# Tuning a nanobody against a DUF4303 protein

The target is a DUF4303 domain-containing protein from Gammaproteobacteria, and the sequence used may be just one domain of it. The site examined combines a helix, neighbouring strands and several loops, with both acidic and hydrophobic side chains.

Target sequence: MKLEEQIEKLSDIGLSLNKGVTINDLLLSYSREEYESNPFDLILFVYGIEIEEEPWGRFVCDQAWNFDVEAIEDDGSYTEIVKQFHRIIGRAKSLEGLRDSVNLEEHYAELQYSVDGVNRLMKPEIDDDWADAKTIDIILSDLRQPGFDFYPKDNGQASIWFYLSESQAIELNKLANNVFNLERKPWWKVW

Starting nanobody (VHH): QVQLQESGGGVVGPGGSLRLACAFSGRTFSKYIMAWFRQTPGEERDFVAAINEDGSSTSYGDFVEGRFTITRDNAKNTVNLQMNFLKPEDTADYYCAAVRLGAGGQKRLYWGQGTQVTVSS

Predicted structure:
Amino acid sequence: MKLEEQIEKLSDIGLSLNKGVTINDLLLSYSREEYESNPFDLILFVYGIEIEEEPWGRFVCDQAWNFDVEAIEDDGSYTEIVKQFHRIIGRAKSLEGLRDSVNLEEHYAELQYSVDGVNRLMKPEIDDDWADAKTIDIILSDLRQPGFDFYPKDNGQASIWFYLSESQAIELNKLANNVFNLERKPWWKVW
Amino acid sequence: QVQLQESGGGVVGPGGSLRLACAFSGRTFSKYIMAWFRQTPGEERDFVAAINEDGSSTSYGDFVEGRFTITRDNAKNTVNLQMNFLKPEDTADYYCAAVRLGAGGQKRLYWGQGTQVTVSS
Repeated sequence: MKLEEQIEKLSDIGLSLNKGVTINDLLLSYSREEYESNPFDLILFVYGIEIEEEPWGRFVCDQAWNFDVEAIEDDGSYTEIVKQFHRIIGRAKSLEGLRDSVNLEEHYAELQYSVDGVNRLMKPEIDDDWADAKTIDIILSDLRQPGFDFYPKDNGQASIWFYLSESQAIELNKLANNVFNLERKPWWKVW
Repeated sequence: QVQLQESGGGVVGPGGSLRLACAFSGRTFSKYIMAWFRQTPGEERDFVAAINEDGSSTSYGDFVEGRFTITRDNAKNTVNLQMNFLKPEDTADYYCAAVRLGAGGQKRLYWGQGTQVTVSS
């Protein structure tokens, strides 16, 4: 399947390239042949990443983000996570007062923000550079809009998170050969 | 780094009992789901039992049929498998496993070295 067709089909589902992003930006990451030999594989990863060229801070798709939970180092680690999940919901809720404090040596972290006027103050647990899963769940819950959810796709070391309606996630699964696990598993089926 | 050390394997007759132990070290034990698996040569590992982080929930493979009990002691960083009414079919290498779950289904999985259980007439 041609790269242009992959882009078009993703856009039909609701995953569009950001304004000003072109095929040339995708070709910074992989060759056309690499995209076309495995349709809806490398392109889904690339939709979750920052464009690797100046000006910095541009993303390929504002509904996707590649997130590795081994991301906690210093001040700004949790605020970056909140900013990115806020970006992929299209900034549809207000976000104010976003601050964190992170000190791995003292086993201390604090995160605060207001989403749609609702204040949050959290003390994420520190265990190496792992983002605290309970804290992430609260962030996602605060940002989630009715009818939409965060759908992670495993890419080995990290997950690419897509913000989609249930129907859009179902359509992406059909298109890309079941990239999401849409069924709940028993807690013990994690092996 | 997580380390798992199994013990308590051995040879017993049919209908006998064994108690396996797994010592966990290197990380915060109460963050980990713990499990036992077993494997015979040339086969994939079979799920035996699992216990959640605080020990409030357990699950067992169908072949266990109420004969095994998994327990954990978060103060001693240990998981045990009490095996009763052992059958020749229970002969296998038994592995302790630990997994920590992160956001988005990200996980880190660790295996012990195994302990042999032999049930012979």

All structures and changes in binding described here were computed, and none was measured. Residues are numbered sequentially along each chain, without an antibody numbering scheme. Each variant was built on and compared with the working design, the best one so far. The starting nanobody had no reliable placement on the target.

## 1. G104→N + Q106→P

Both changes fell in the nanobody's CDR3, where neither original residue could be assigned a partner. Predicted binding was reduced. The placement remained uncertain, so contacts offered no explanation, although replacing glycine and introducing proline both restrict a loop's backbone.

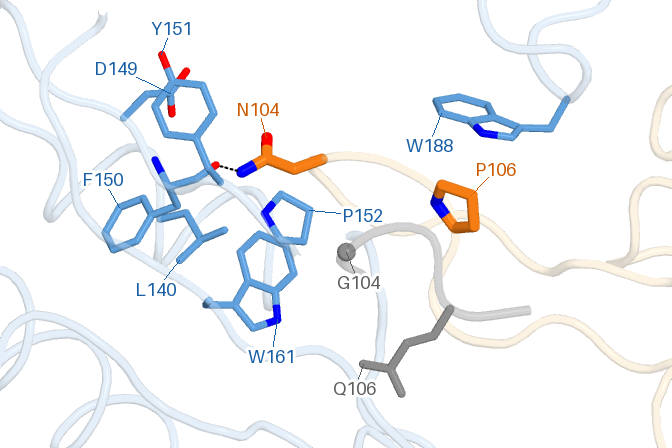
G104→N + Q106→P near target P152, W161 and W188, with old side chains gray, new ones orange and target residues blue. The close-ups each come from a single predicted structure, whose polar contacts are dashed; the text goes by what most predictions agree on, which may be fewer bonds.

## 2. I51→T + G104→I

This variant put a small polar residue in CDR2 and a branched hydrophobic one in CDR3, again at positions without known contacts. The calculation disfavored the pair. No dependable pose emerged, and neither change could be blamed individually.

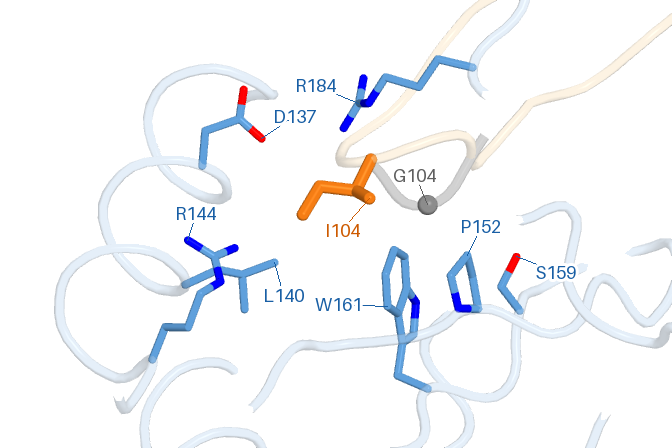
G104→I near target D137, L140, S159 and W161.

## 3. V99→Q

A CDR3 valine with no established partner became a longer, polar glutamine. The result was a poorer predicted binder, still too uncertainly placed to show why.

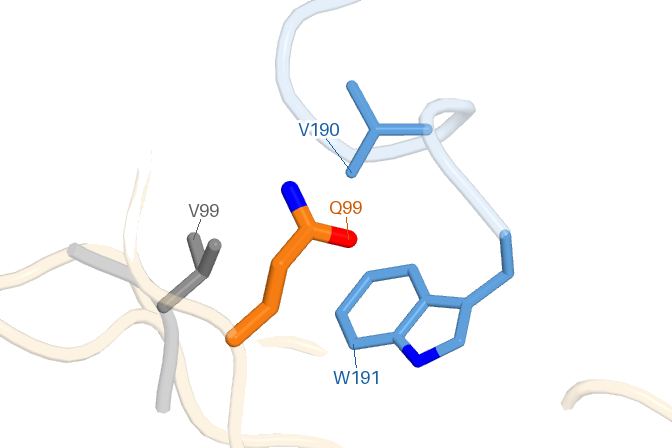
V99→Q beside target V190 and W191.

## 4. Q106→I

Isoleucine removed the hydrogen-bonding amide of the nanobody's Q106, whose contacts were unresolved. Predicted affinity was lower. No structural reason could be read from the model, and the starting sequence remained the working design.

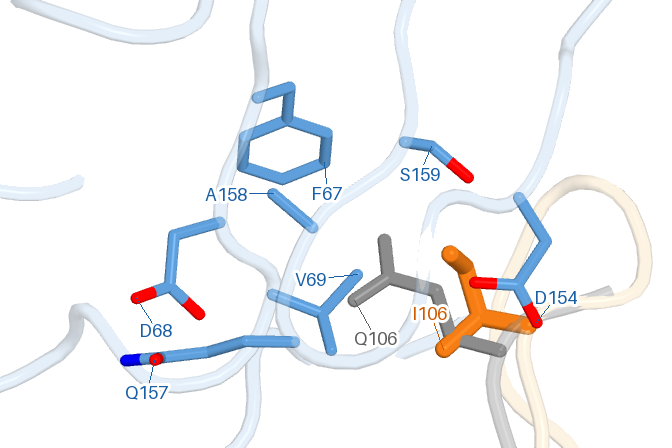
Q106→I near target F67, D68, V69 and Q157.

## 5. T28→S

In CDR1, a threonine with no assignable contact lost its methyl group but kept its hydroxyl. Predicted binding improved, and the nanobody now had a credible pose, with S28 hydrogen-bonded to target D127. Serine may present its hydroxyl to that carboxylate more easily, though one bond hardly explains a whole pose settling. The change was carried forward.

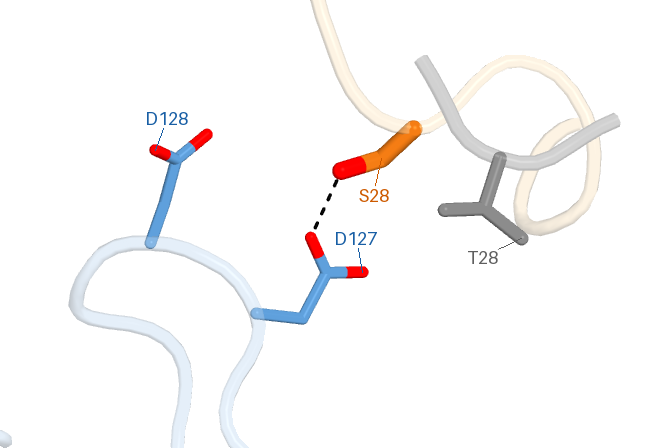
T28→S beside target D127 and D128.

## 6. R108→F

CDR3's R108 formed a salt bridge with target E70 and lay against W130. With phenylalanine there, predicted binding was essentially unchanged. The ring touched target V69, W130 and Q157, and the pose shifted, moving nanobody A35 and F37 from target W191 to W187. New packing may have offset the lost charge pair. Arginine stayed.

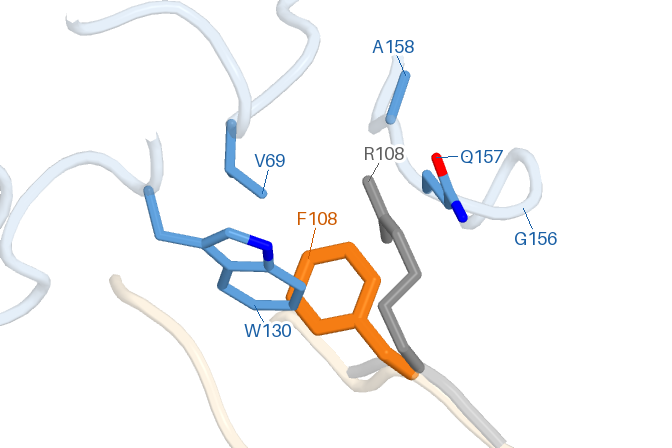
R108→F near target V69, W130 and Q157, with the old binder laid onto the new pose.

## 7. Q106→G

Nanobody Q106 hydrogen-bonded to target D68 and the backbone of V69 and Q157, and also rested against A158. Removing its side chain lowered predicted affinity, and the pose became unreliable again. Together with the isoleucine result, this suggested that the amide helped anchor CDR3.

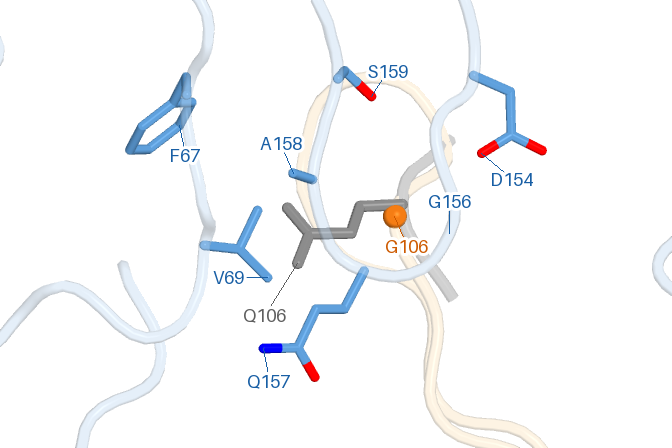
Q106→G near target F67, V69, Q157 and A158.

## 8. A103→N + L109→E

In CDR3, A103 touched target I136 and L109 lay against target W191. The modelled interface improved, and both changes entered the working design.

N103 hydrogen-bonded to target D137 and the A133 backbone while packing against A133, I136 and W161. E109 still touched W191. Nanobody Q106 traded its bonds to D68 and the Q157 backbone for one to the F67 backbone, and S59 lost a bond to target W188. An amide plausibly suits the partly polar helix surface, but this variant could not separate the two changes.

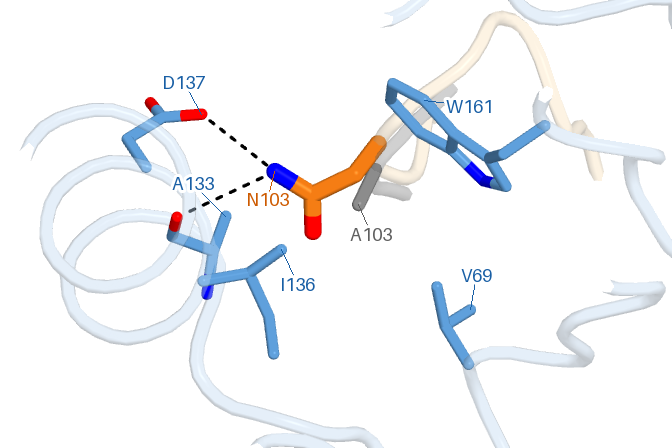
A103→N among target V69, A133, I136, D137 and W161.

## 9. K31→R + N52→S

K31 in CDR1 paired with target E125, and N52 in CDR2 touched target W187. The calculation showed no clear preference. R31 kept the salt bridge, S52 kept the tryptophan contact, and nanobody S59 regained its bond to W188. Both replacements apparently did their predecessors' jobs, and neither was kept.

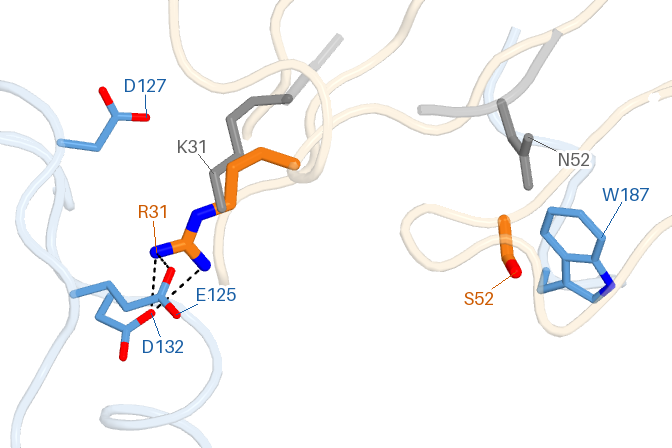
K31→R + N52→S with target E125, D127, D132 and W187.

## 10. N52→S + E109→L

Serine was tried again at the nanobody position facing target W187, while E109, against target W191, reverted to leucine. Predicted affinity held about level, so the working design stood. Both contacts persisted. Nanobody S59 and R108 gained hydrogen bonds to W188 and Q157, respectively, while W111 lost touch with W191. The charge at position 109 therefore seemed dispensable, at least alongside S52.

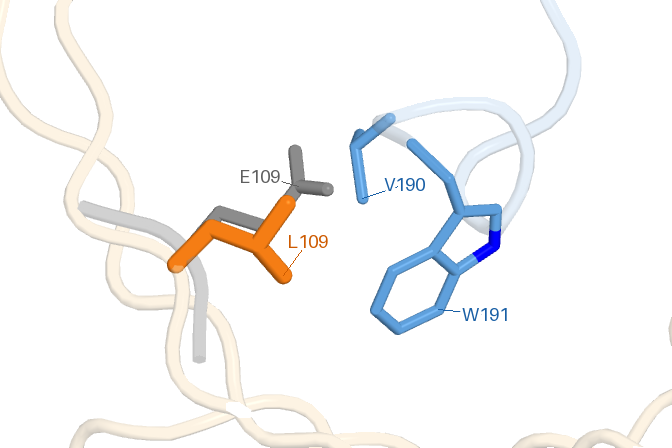
E109→L beside target V190 and W191.

## 11. N52→D

Here nanobody N52, resting on target W187, became its acidic counterpart. Predicted binding was effectively unchanged, and the change was dropped. D52 still touched W187, nanobody S59 bonded to W188, and Q106 returned to its earlier partners. Position 52 appeared to accept various small polar side chains.

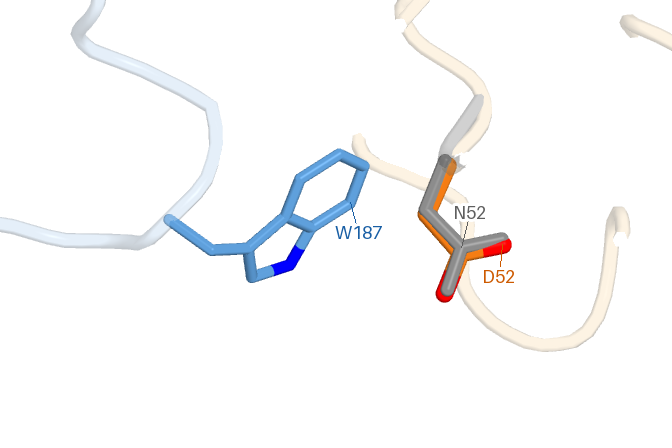
N52→D beside target W187.

## 12. S59→H

In the working design, CDR2's S59 touched target W188 without hydrogen-bonding to it. Histidine made a better predicted binder and was carried forward. H59 both packed against W188 and hydrogen-bonded to it. Nanobody R27 and I33 gained packing with target D128 and V190, respectively, while F47 left W188. Serine had made a hydrogen bond to W188 in other variants without clear benefit, so the ring's broader surface probably contributed.

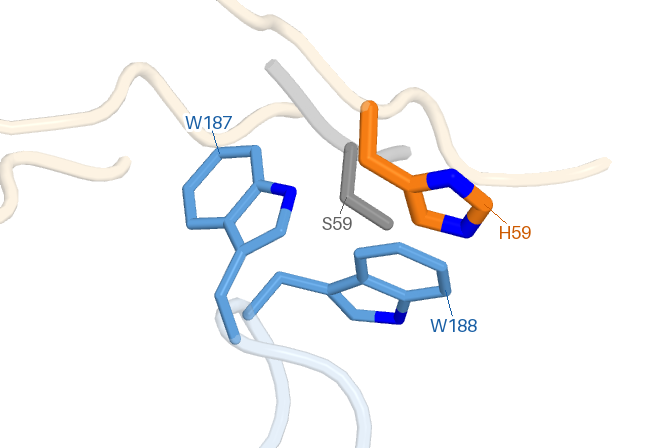
S59→H beside target W187 and W188.

## 13. R27→V

CDR1's R27 lay against target D128 and formed a salt bridge with it. Valine left predicted affinity about the same, despite making no persistent target contact. The salt bridge may have been worth little, as is common for charge pairs exposed to water. R27 was retained.

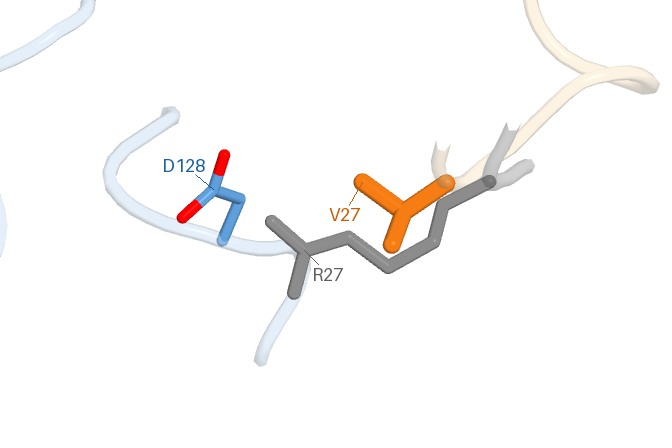
R27→V near target D128.

## 14. L101→F

The CDR3 leucine sat against target V190. Enlarging it to phenylalanine was disfavored by the calculation. F101 still touched V190, but nanobody I33 and V99 no longer did, and R27 lost its packing on D128. The ring probably crowded its neighbours away, a cost that two regained hydrogen bonds from Q106 did not cover.

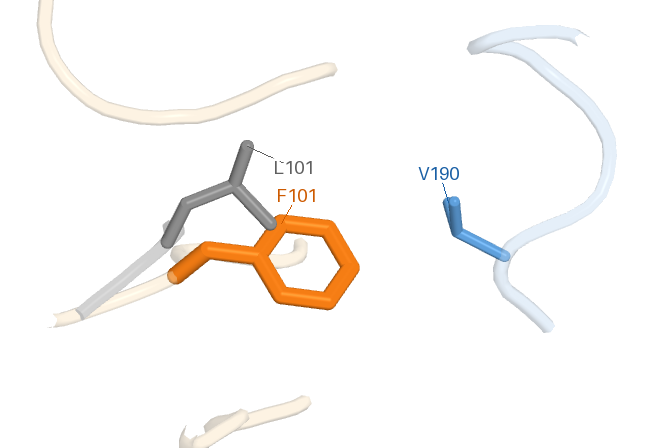
L101→F beside target V190.

## 15. N103→M

Nanobody N103 combined packing on target A133, I136 and W161 with hydrogen bonds to D137 and the A133 backbone. With methionine, the modelled interface deteriorated. M103 kept the packing and also reached V69, but both bonds vanished. Those polar interactions seemed to be worth more than added hydrophobic surface.

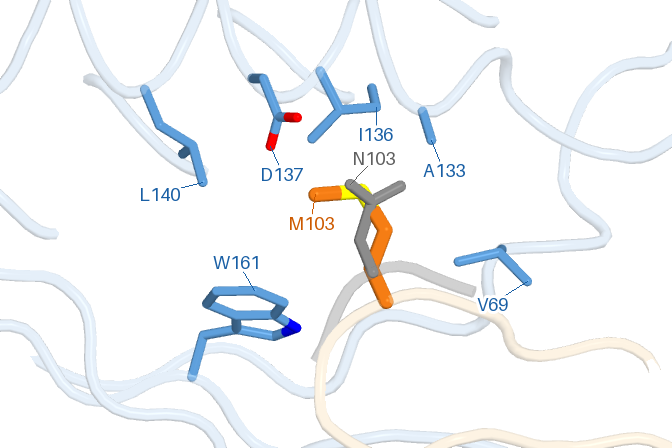
N103→M among target V69, A133, I136, D137 and W161.

## 16. A97→M

At the base of CDR3, A97 lay against target W191. Methionine reduced predicted binding. M97 touched V190 instead, nanobody A35 and V99 lost W191, and H59 lost its hydrogen bond to W188, although F47 gained contact with both tryptophans. The longer side chain likely took up space that W191 had occupied.

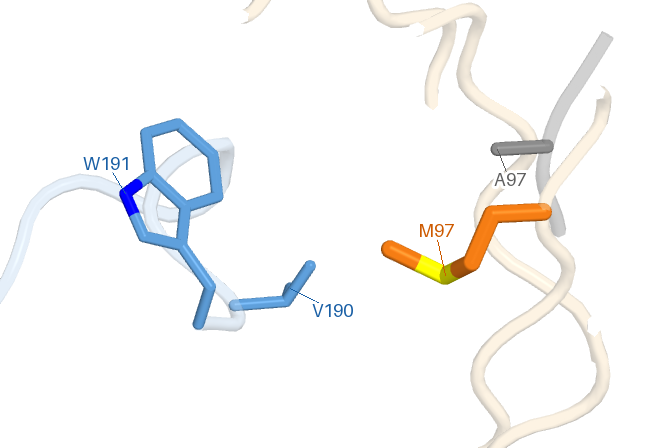
A97→M beside target V190 and W191.

## The resulting design

The best design overall came from variant 12 and carried T28→S + S59→H + A103→N + L109→E. It was a far better predicted binder than the start, though confidence in its modelled interface was only moderate.

Final nanobody: QVQLQESGGGVVGPGGSLRLACAFSGRSFSKYIMAWFRQTPGEERDFVAAINEDGSSTHYGDFVEGRFTITRDNAKNTVNLQMNFLKPEDTADYYCAAVRLGNGGQKREYWGQGTQVTVSS

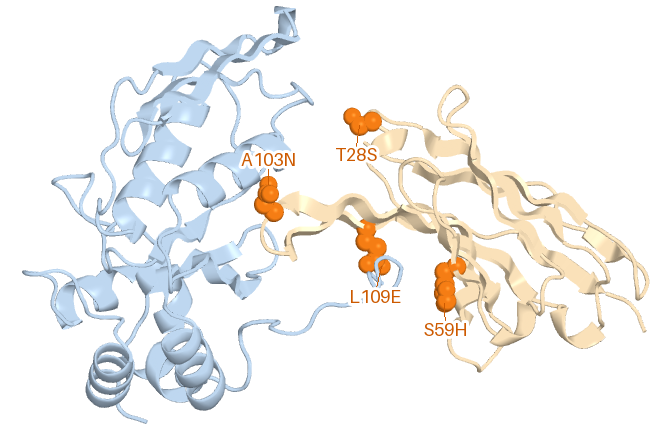
The whole final complex, with the target pale blue, the nanobody pale orange and side chains that differ from the start as orange spheres.

## What this target wants from a binder

The predictions favor a close-fitting surface for the target's W187, W188, V190 and W191. Nanobody I33, A35, F37, A97, V99 and W111 surrounded W191, L101 met V190, and H59 offered W188 both a ring and a hydrogen bond. Alanine at 97 and leucine at 101 were preferred to bulkier replacements, and valine at 99 to glutamine.

Elsewhere, the predictions favor well-placed polar groups on the nanobody: serine at 28 for target D127, asparagine at 103 for the helix bearing A133 and D137, and glutamine at 106 for the backbone around F67 and V69. Nanobody G104 bonded to target S159 through its backbone, and both variants replacing it were disfavored, though each carried a second change.

Basic nanobody residues at 27, 31, 100 and 108 paired with target carboxylates, yet 27 and 108 could each lose their charge at little predicted cost. Positions 52 and 109 also appeared tolerant. The changes to avoid, by these calculations, are added bulk next to target V190 and W191 and loss of the amides at nanobody positions 103 and 106.